# Mutating a nanobody against Immunity protein 26

The target is Immunity protein 26, from Pseudomonadota.

Target sequence: MKVKYTEGDVFIIPLEKKFAICQILFSPKGKFKKVIGFCVLFIQSDKLFRNDGVLEPINIIDMGKETKVVFTGNQNIKNGSWEIVDHVDLNEDKKKLKIFNYAGGLYDGEDEIRRIPVSEYSHYTSMEVCGFELVKNILMSI

Starting nanobody, numbered sequentially: QVQLQESGGGLVQAGGSLRLSCAASGNTFYFGTMGWYRQAPGKEREFVAAIFFDGVPTYADSVKGRFTISRDNAKNTVYLQMNSLKPEDTAVYYCASGSFRYWGQGTQVTVSS

Folding the sequences together gives this model.
Amino acid sequence: MKVKYTEGDVFIIPLEKKFAICQILFSPKGKFKKVIGFCVLFIQSDKLFRNDGVLEPINIIDMGKETKVVFTGNQNIKNGSWEIVDHVDLNEDKKKLKIFNYAGGLYDGEDEIRRIPVSEYSHYTSMEVCGFELVKNILMSI
Amino acid sequence: QVQLQESGGGLVQAGGSLRLSCAASGNTFYFGTMGWYRQAPGKEREFVAAIFFDGVPTYADSVKGRFTISRDNAKNTVYLQMNSLKPEDTAVYYCASGSFRYWGQGTQVTVSS
């Protein structure tokens, strides 16, 4: 049985001796349907989600650049390996994290807003779909 | 590091065809987008085509219907089949990872009248 998921869902990525508590920011149904975008809320020694304050995404360093969003395949959500444990509606700042460049199309979620020239690519988050080993390596470096 | 090597460029008459190849190598777990960009003399580099890890392509309007991008994940290779070539397609064609972190050296395509 495939796990259903949506934007705002809180899920767990097991790391070797710790857990990343993450939140789905982008769960498309169209051409990007095999992708999720997520942020990291906490890196901690247990997998308890404590919804008792400001849930600010952690800044992640990916190849020398700061980002708050990671894009990856949806398979570990769908098979339950990355267990969904709660849901918190996205605030307006988190909704803006769905703005990204894909192949020169500037998207807001699934909607292409406009084409951008290559010279503007550095102004926006690029959608790079990370394999799961790369995801773990990125999160382990936090 | 990902390393990208283009091949298949050359001189062709208008209306002709060429097939570009880009082999990717290096230590990466990335399965995202690979693509093709081009730069004509005196112009900015522009998007041509990209292919998502699941095989879904995206094309610039100027090449839709004439160019076809494909990938062979077993060989880490992306291809650009260019049909019905026009003189305005003349450019250096670059293979790229979708994030522009990795670019090939470029291959010249020249389309004569």

All structures and outcomes here come from computation, and no affinity has been measured.

## Candidate 1

Y30->I/Y102->K is expected to reduce affinity. In the baseline, Y30 in CDR1 rests against target E128 and V129, while binder Y102 in CDR3 meets target M63. Losing these broad aromatic surfaces may be costly, but the mutant has no reliable pose to confirm it.

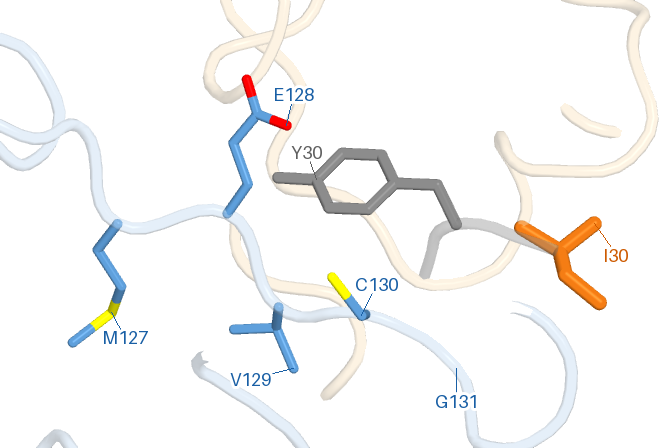
Y30->I is overlaid on the earlier pose near target E128 and V129, with the old side chain gray, the new one orange and target residues blue. Throughout, dashed lines are the polar contacts of just the one model drawn; only those that persist from model to model count as bonds in the text.

## Candidate 2

G32->V/T58->W/S99->K is predicted to impair binding severely. G32 in CDR1 originally makes a backbone hydrogen bond with target V129. T58 in CDR2 grazes target K31 and Y102, and S99 in CDR3 grazes target S126 and E128. Every replacement is larger, so crowding is plausible, though the pose is uncertain.

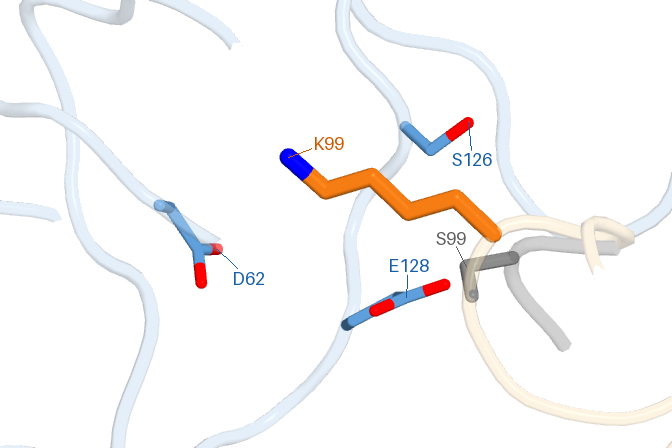
S99->K is shown with target D62, S126 and E128.

## Candidate 3

Y30->K/T58->Y/S99->N is expected to be a much weaker binder. It removes the ring beside target E128 and V129 and again enlarges positions 58 and 99. Without a dependable pose, the cause stays open.

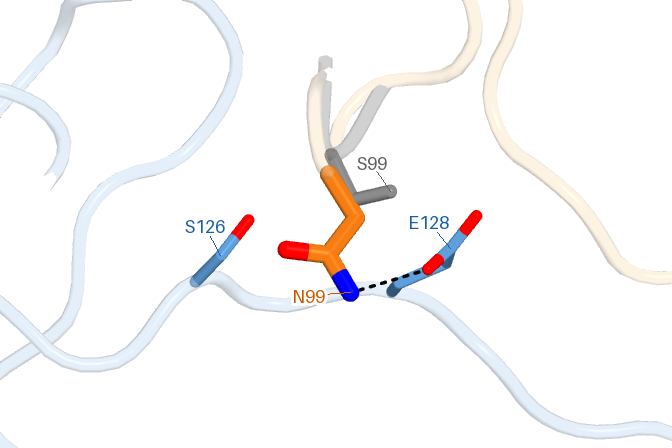
S99->N appears beside target S126 and E128.

## Candidate 4

F53->R/F100->L is predicted to be very harmful. F53 in CDR2 lies against target V35 and V129, and F100 in CDR3 against target Y121. A charged arginine probably suits those valines poorly, but no trustworthy pose emerges and neither mutation is tested alone.

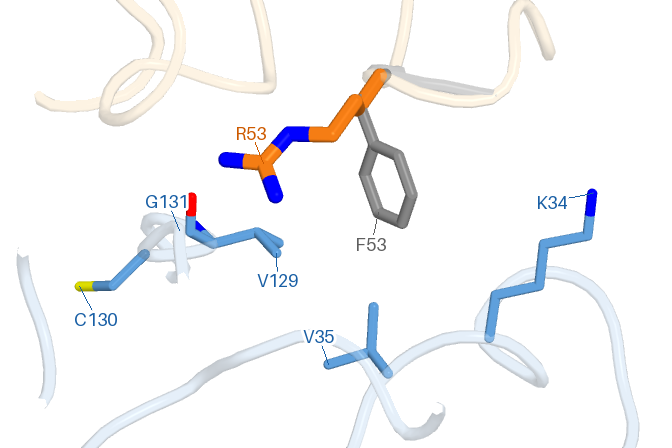
F53->R is overlaid on the earlier pose near target K34, V35 and V129.

## Candidate 5

Y30->I/F31->K is expected to reduce affinity sharply. These CDR1 rings cover target E128, V129 and G131 in the baseline. Y30->I also appears in candidate 1, which casts suspicion on it, though both poses are unresolved and both candidates carry another mutation.

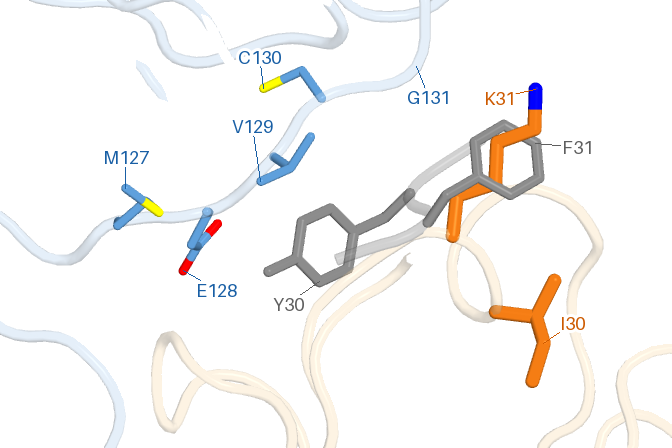
Y30->I/F31->K is overlaid on the earlier pose along target M127 to G131.

## Candidate 6

Y30->H/T58->L/R101->L is predicted to be harmless, with no clear gain. H30 has no lasting target contact, and framework F47 loses target R115. Meanwhile, L58 settles against target Y102, and L101 in CDR3 keeps arginine's contact with target M63. The new packing may offset the losses. The starting sequence remains the baseline.

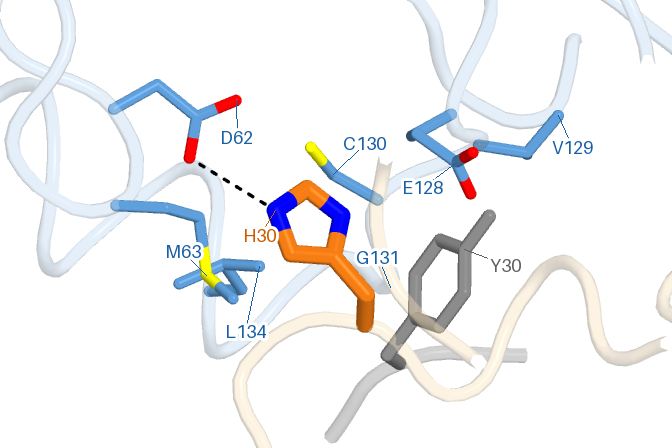
Y30->H is shown with target residues including M63, E128 and V129.

## Candidate 7

G32->S/S99->G is expected to enhance affinity. S32 hydrogen bonds to the backbone of target V129, as glycine did, and adds packing against that residue. G99 turns a glancing contact into a backbone hydrogen bond with target E128, perhaps because glycine lets the loop bend more freely. Either mutation could be responsible, and both enter the baseline.

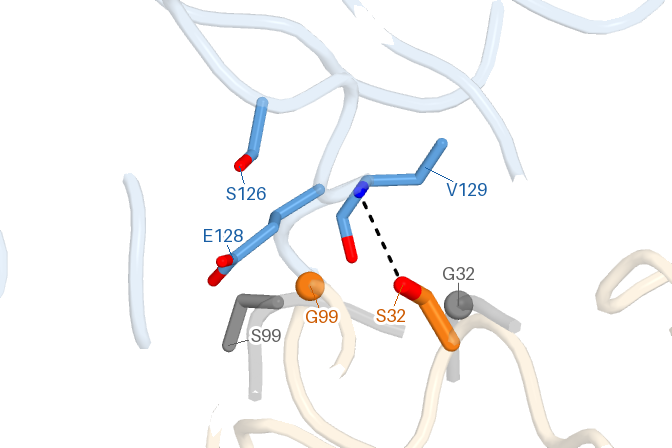
G32->S/S99->G is shown with target S126, E128 and V129.

## Candidate 8

With F52->M/T58->E/F100->G, predicted binding is essentially unchanged. In CDR2, M52 keeps target F32 and Y102 but gives up target V35 and V129. G100 loses the ring's packing on target A103 and Y121. E58 forms salt bridges with target K31 and R115, yet sits near the like-charged target E112.

Elsewhere, F29 and Y30 lose target E133 and M63 respectively, and R101 loses a baseline salt bridge to target E128. Gains and losses may cancel, and the baseline stays.

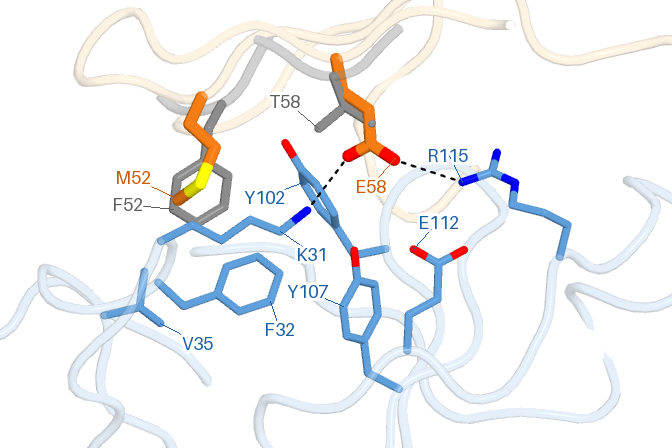
F52->M/T58->E is shown among target K31, F32, Y102, E112 and R115.

## Candidate 9

D54->E/F100->W is predicted to impair binding. The longer E54 in CDR2 adds a salt bridge to its existing neighbor, target K34, while W100 touches target A103 and Y121 just as phenylalanine did. S32 gains a hydrogen bond to target E128, but R101 loses its salt bridge there. These exchanges do not clearly explain the decline.

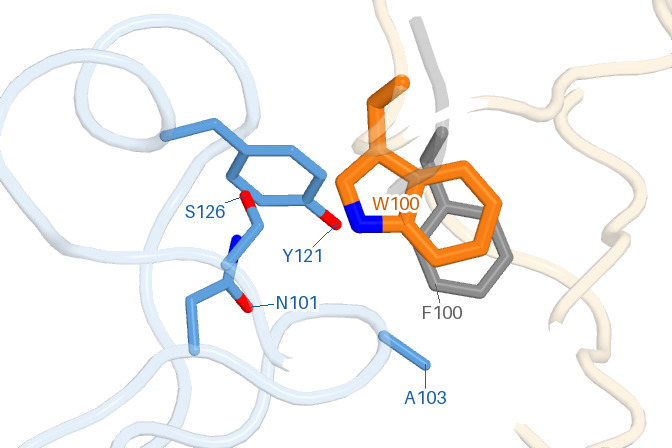
F100->W is shown beside target A103 and Y121.

## Candidate 10

D54->E/Y102->I is expected to be a far weaker binder. E54 again pairs with target K34, binder I102 still reaches target M63, and R101 gains a salt bridge with target D62. However, F29 loses target E133, and Y30 loses target M63 and L134. Looser CDR1 packing may contribute, and the added salt bridges do not guarantee a better prediction.

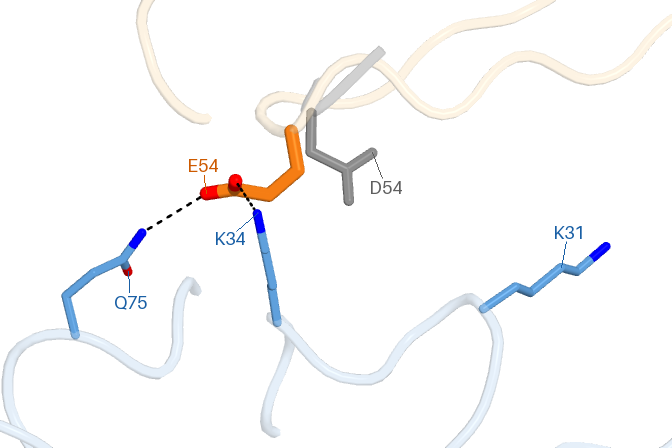
D54->E appears with target K31, K34 and Q75.

## Candidate 11

F52->Y/V56->S/R101->Y is predicted to be highly harmful. F52 occupies a largely nonpolar patch of target F32, V35, Y102 and V129, where a hydroxyl may fit poorly. V56 in CDR2 only brushes target Y102. Replacing R101 removes the charge that pairs with target E128, although that charge also lies near target K65. The mutant's pose is too uncertain to separate these effects.

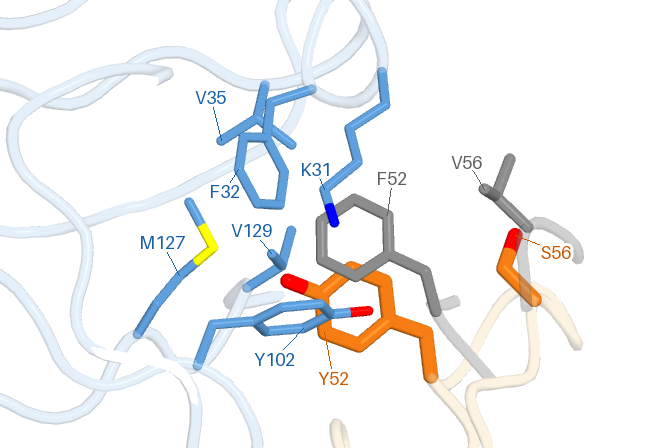
F52->Y/V56->S is shown near target F32, V35, Y102 and V129.

## Candidate 12

S32->T/G98->Y is expected to leave affinity about the same. In CDR3, G98 hardly reaches target E128, whereas Y98 hydrogen bonds to target D62 and packs against target M63 and L134. F31 also gains contact with target V129 through G131.

In exchange, T32 loses serine's hydrogen bond to target V129, Y30 loses target M63 and L134, and F29 loses target E133. Contacts seem to be redistributed, and the baseline is unchanged.

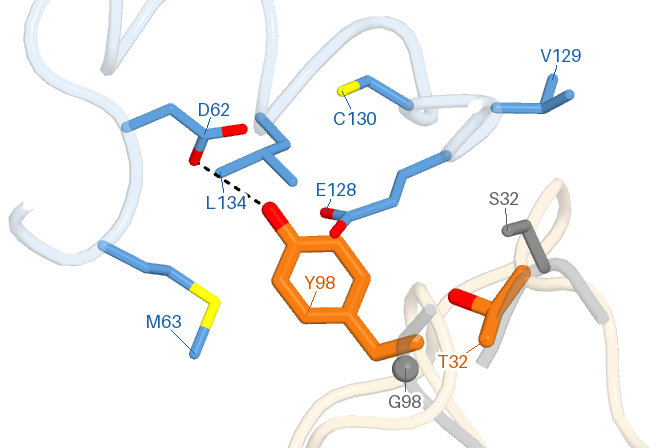
S32->T/G98->Y is shown with target D62, M63, V129 and L134.

## Candidate 13

F52->M/G98->T/F100->G is predicted to improve binding greatly. M52 keeps target F32, V35 and Y102 while releasing V129. T98 adds packing against target Y102 and A103, as G100 gives up A103 and only skims target Y121 and E128. R101 no longer sits close to the like-charged target K65.

Candidate 8 shares M52 and G100 without a predicted gain, so the difference lies in adding T98, keeping T58, or both. Threonine may take over the contact with target A103 that F100 vacates. All three mutations join the baseline.

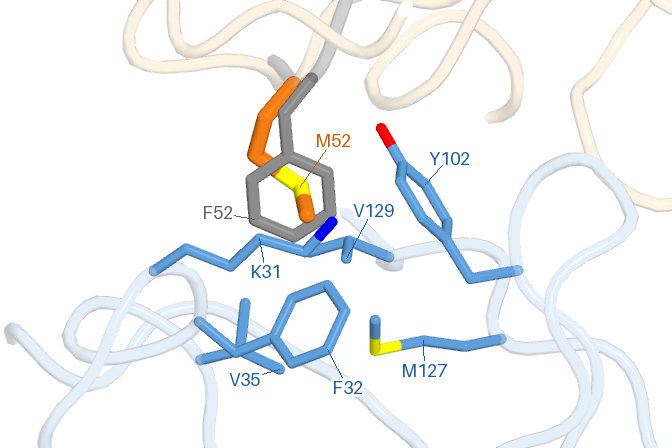
F52->M is shown among target F32, V35, Y102 and V129.

## Candidate 14

F29->I/G99->R is expected to be a weaker binder. I29 in CDR1 loses the ring's contacts with target E133 and L134. R99 keeps the backbone bond to target E128, adds a salt bridge with target D62, and packs against target M63 and L134.

The pose shifts, however: R101 loses target M63 and E128, and framework W103 leaves target V118. The new arginine may be displacing useful contacts as it makes its own.

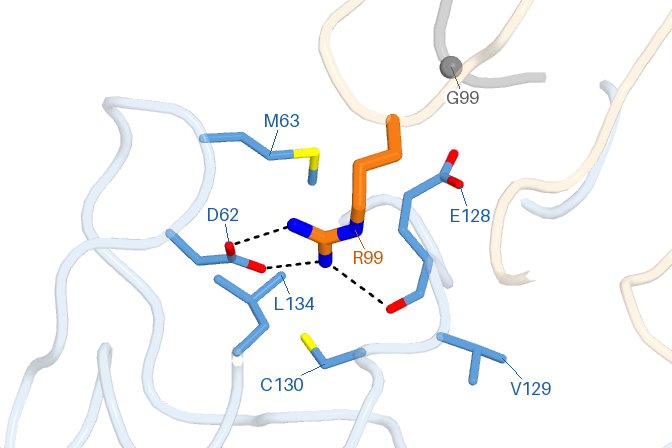
G99->R is shown near target D62, M63 and E128, with the old binder overlaid on the new pose.

## Candidate 15

S97->N/T98->R is predicted to impair binding substantially. In CDR3, S97 hydrogen bonds to target E128, while N97 finds no stable partner. R98 trades packing on target Y102 and A103 for a salt bridge with target D62. Short side chains appear to suit this stretch in the current baseline.

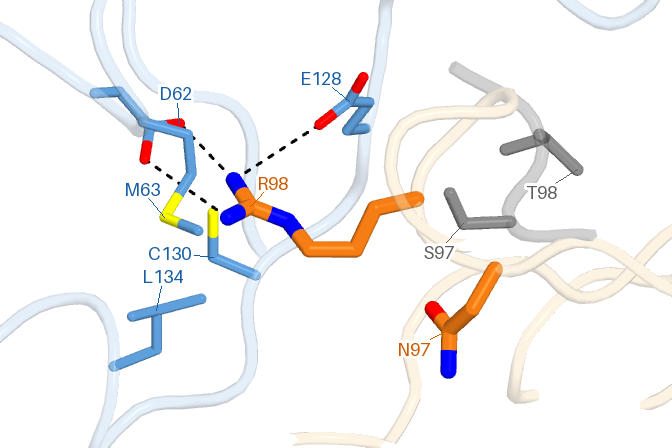
S97->N/T98->R is shown near target D62 and E128, with the old binder overlaid on the new pose.

## Candidate 16

F29->Y/D54->R/R101->T is expected to reduce affinity steeply. Y29 keeps target E133 but loses L134. R54 puts a positive charge against target K34, and neighboring F53 loses target K34 and V129. T101 retains target M63 and hydrogen bonds to target E128, but cannot make arginine's salt bridges with target D62 and E128. Poorer charge matching and lost packing may both matter.

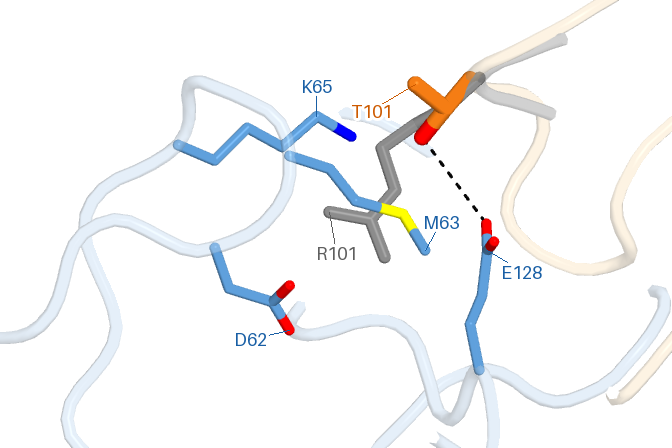
R101->T is shown with target D62, M63, K65 and E128.

## What the target favors

Candidate 13 is the best design overall, carrying G32->S/F52->M/G98->T/S99->G/F100->G. It has a confidently modelled interface and is expected to bind far more strongly than the start.

Final sequence: QVQLQESGGGLVQAGGSLRLSCAASGNTFYFSTMGWYRQAPGKEREFVAAIMFDGVPTYADSVKGRFTISRDNAKNTVYLQMNSLKPEDTAVYYCASTGGRYWGQGTQVTVSS

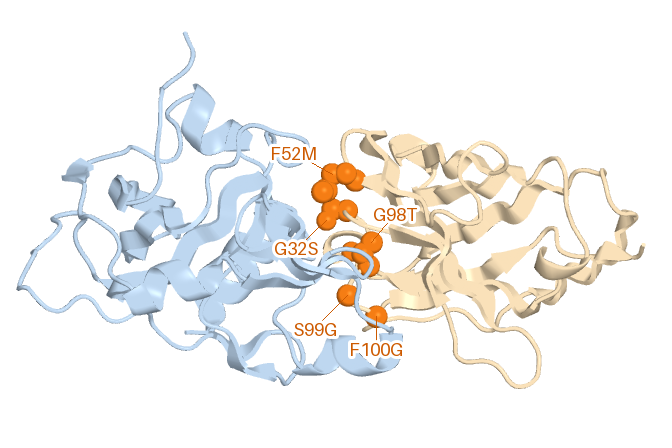
The final complex shows the target in pale blue and the binder in pale orange, with side chains that differ from the start as orange spheres.

Because mutations arrive in groups, individual preferences are inferences. The predictions favor nonpolar packing by M52 and F53 across target F32, V35, Y102 and V129, and aromatic F29 and Y30 against target L134 and M63 respectively. Binder Y102 also meets target M63, while framework Y37, F47 and W103 cover the patch formed by target A103, V118 and Y121.

Around target E128 and V129, they favor small residues: S32 against the valine, and S97 and G99 hydrogen bonding to the glutamate. Compact T98 sits against target Y102 and A103, and position 100 can do without a ring. The preferred charges are R101 facing target D62 and E128, and the short, acidic D54 beside target K34.

The predictions argue against arginine at 53 or 54, long side chains at 99, and stripping several CDR1 rings at once. They also discourage trading established packing for a new salt bridge.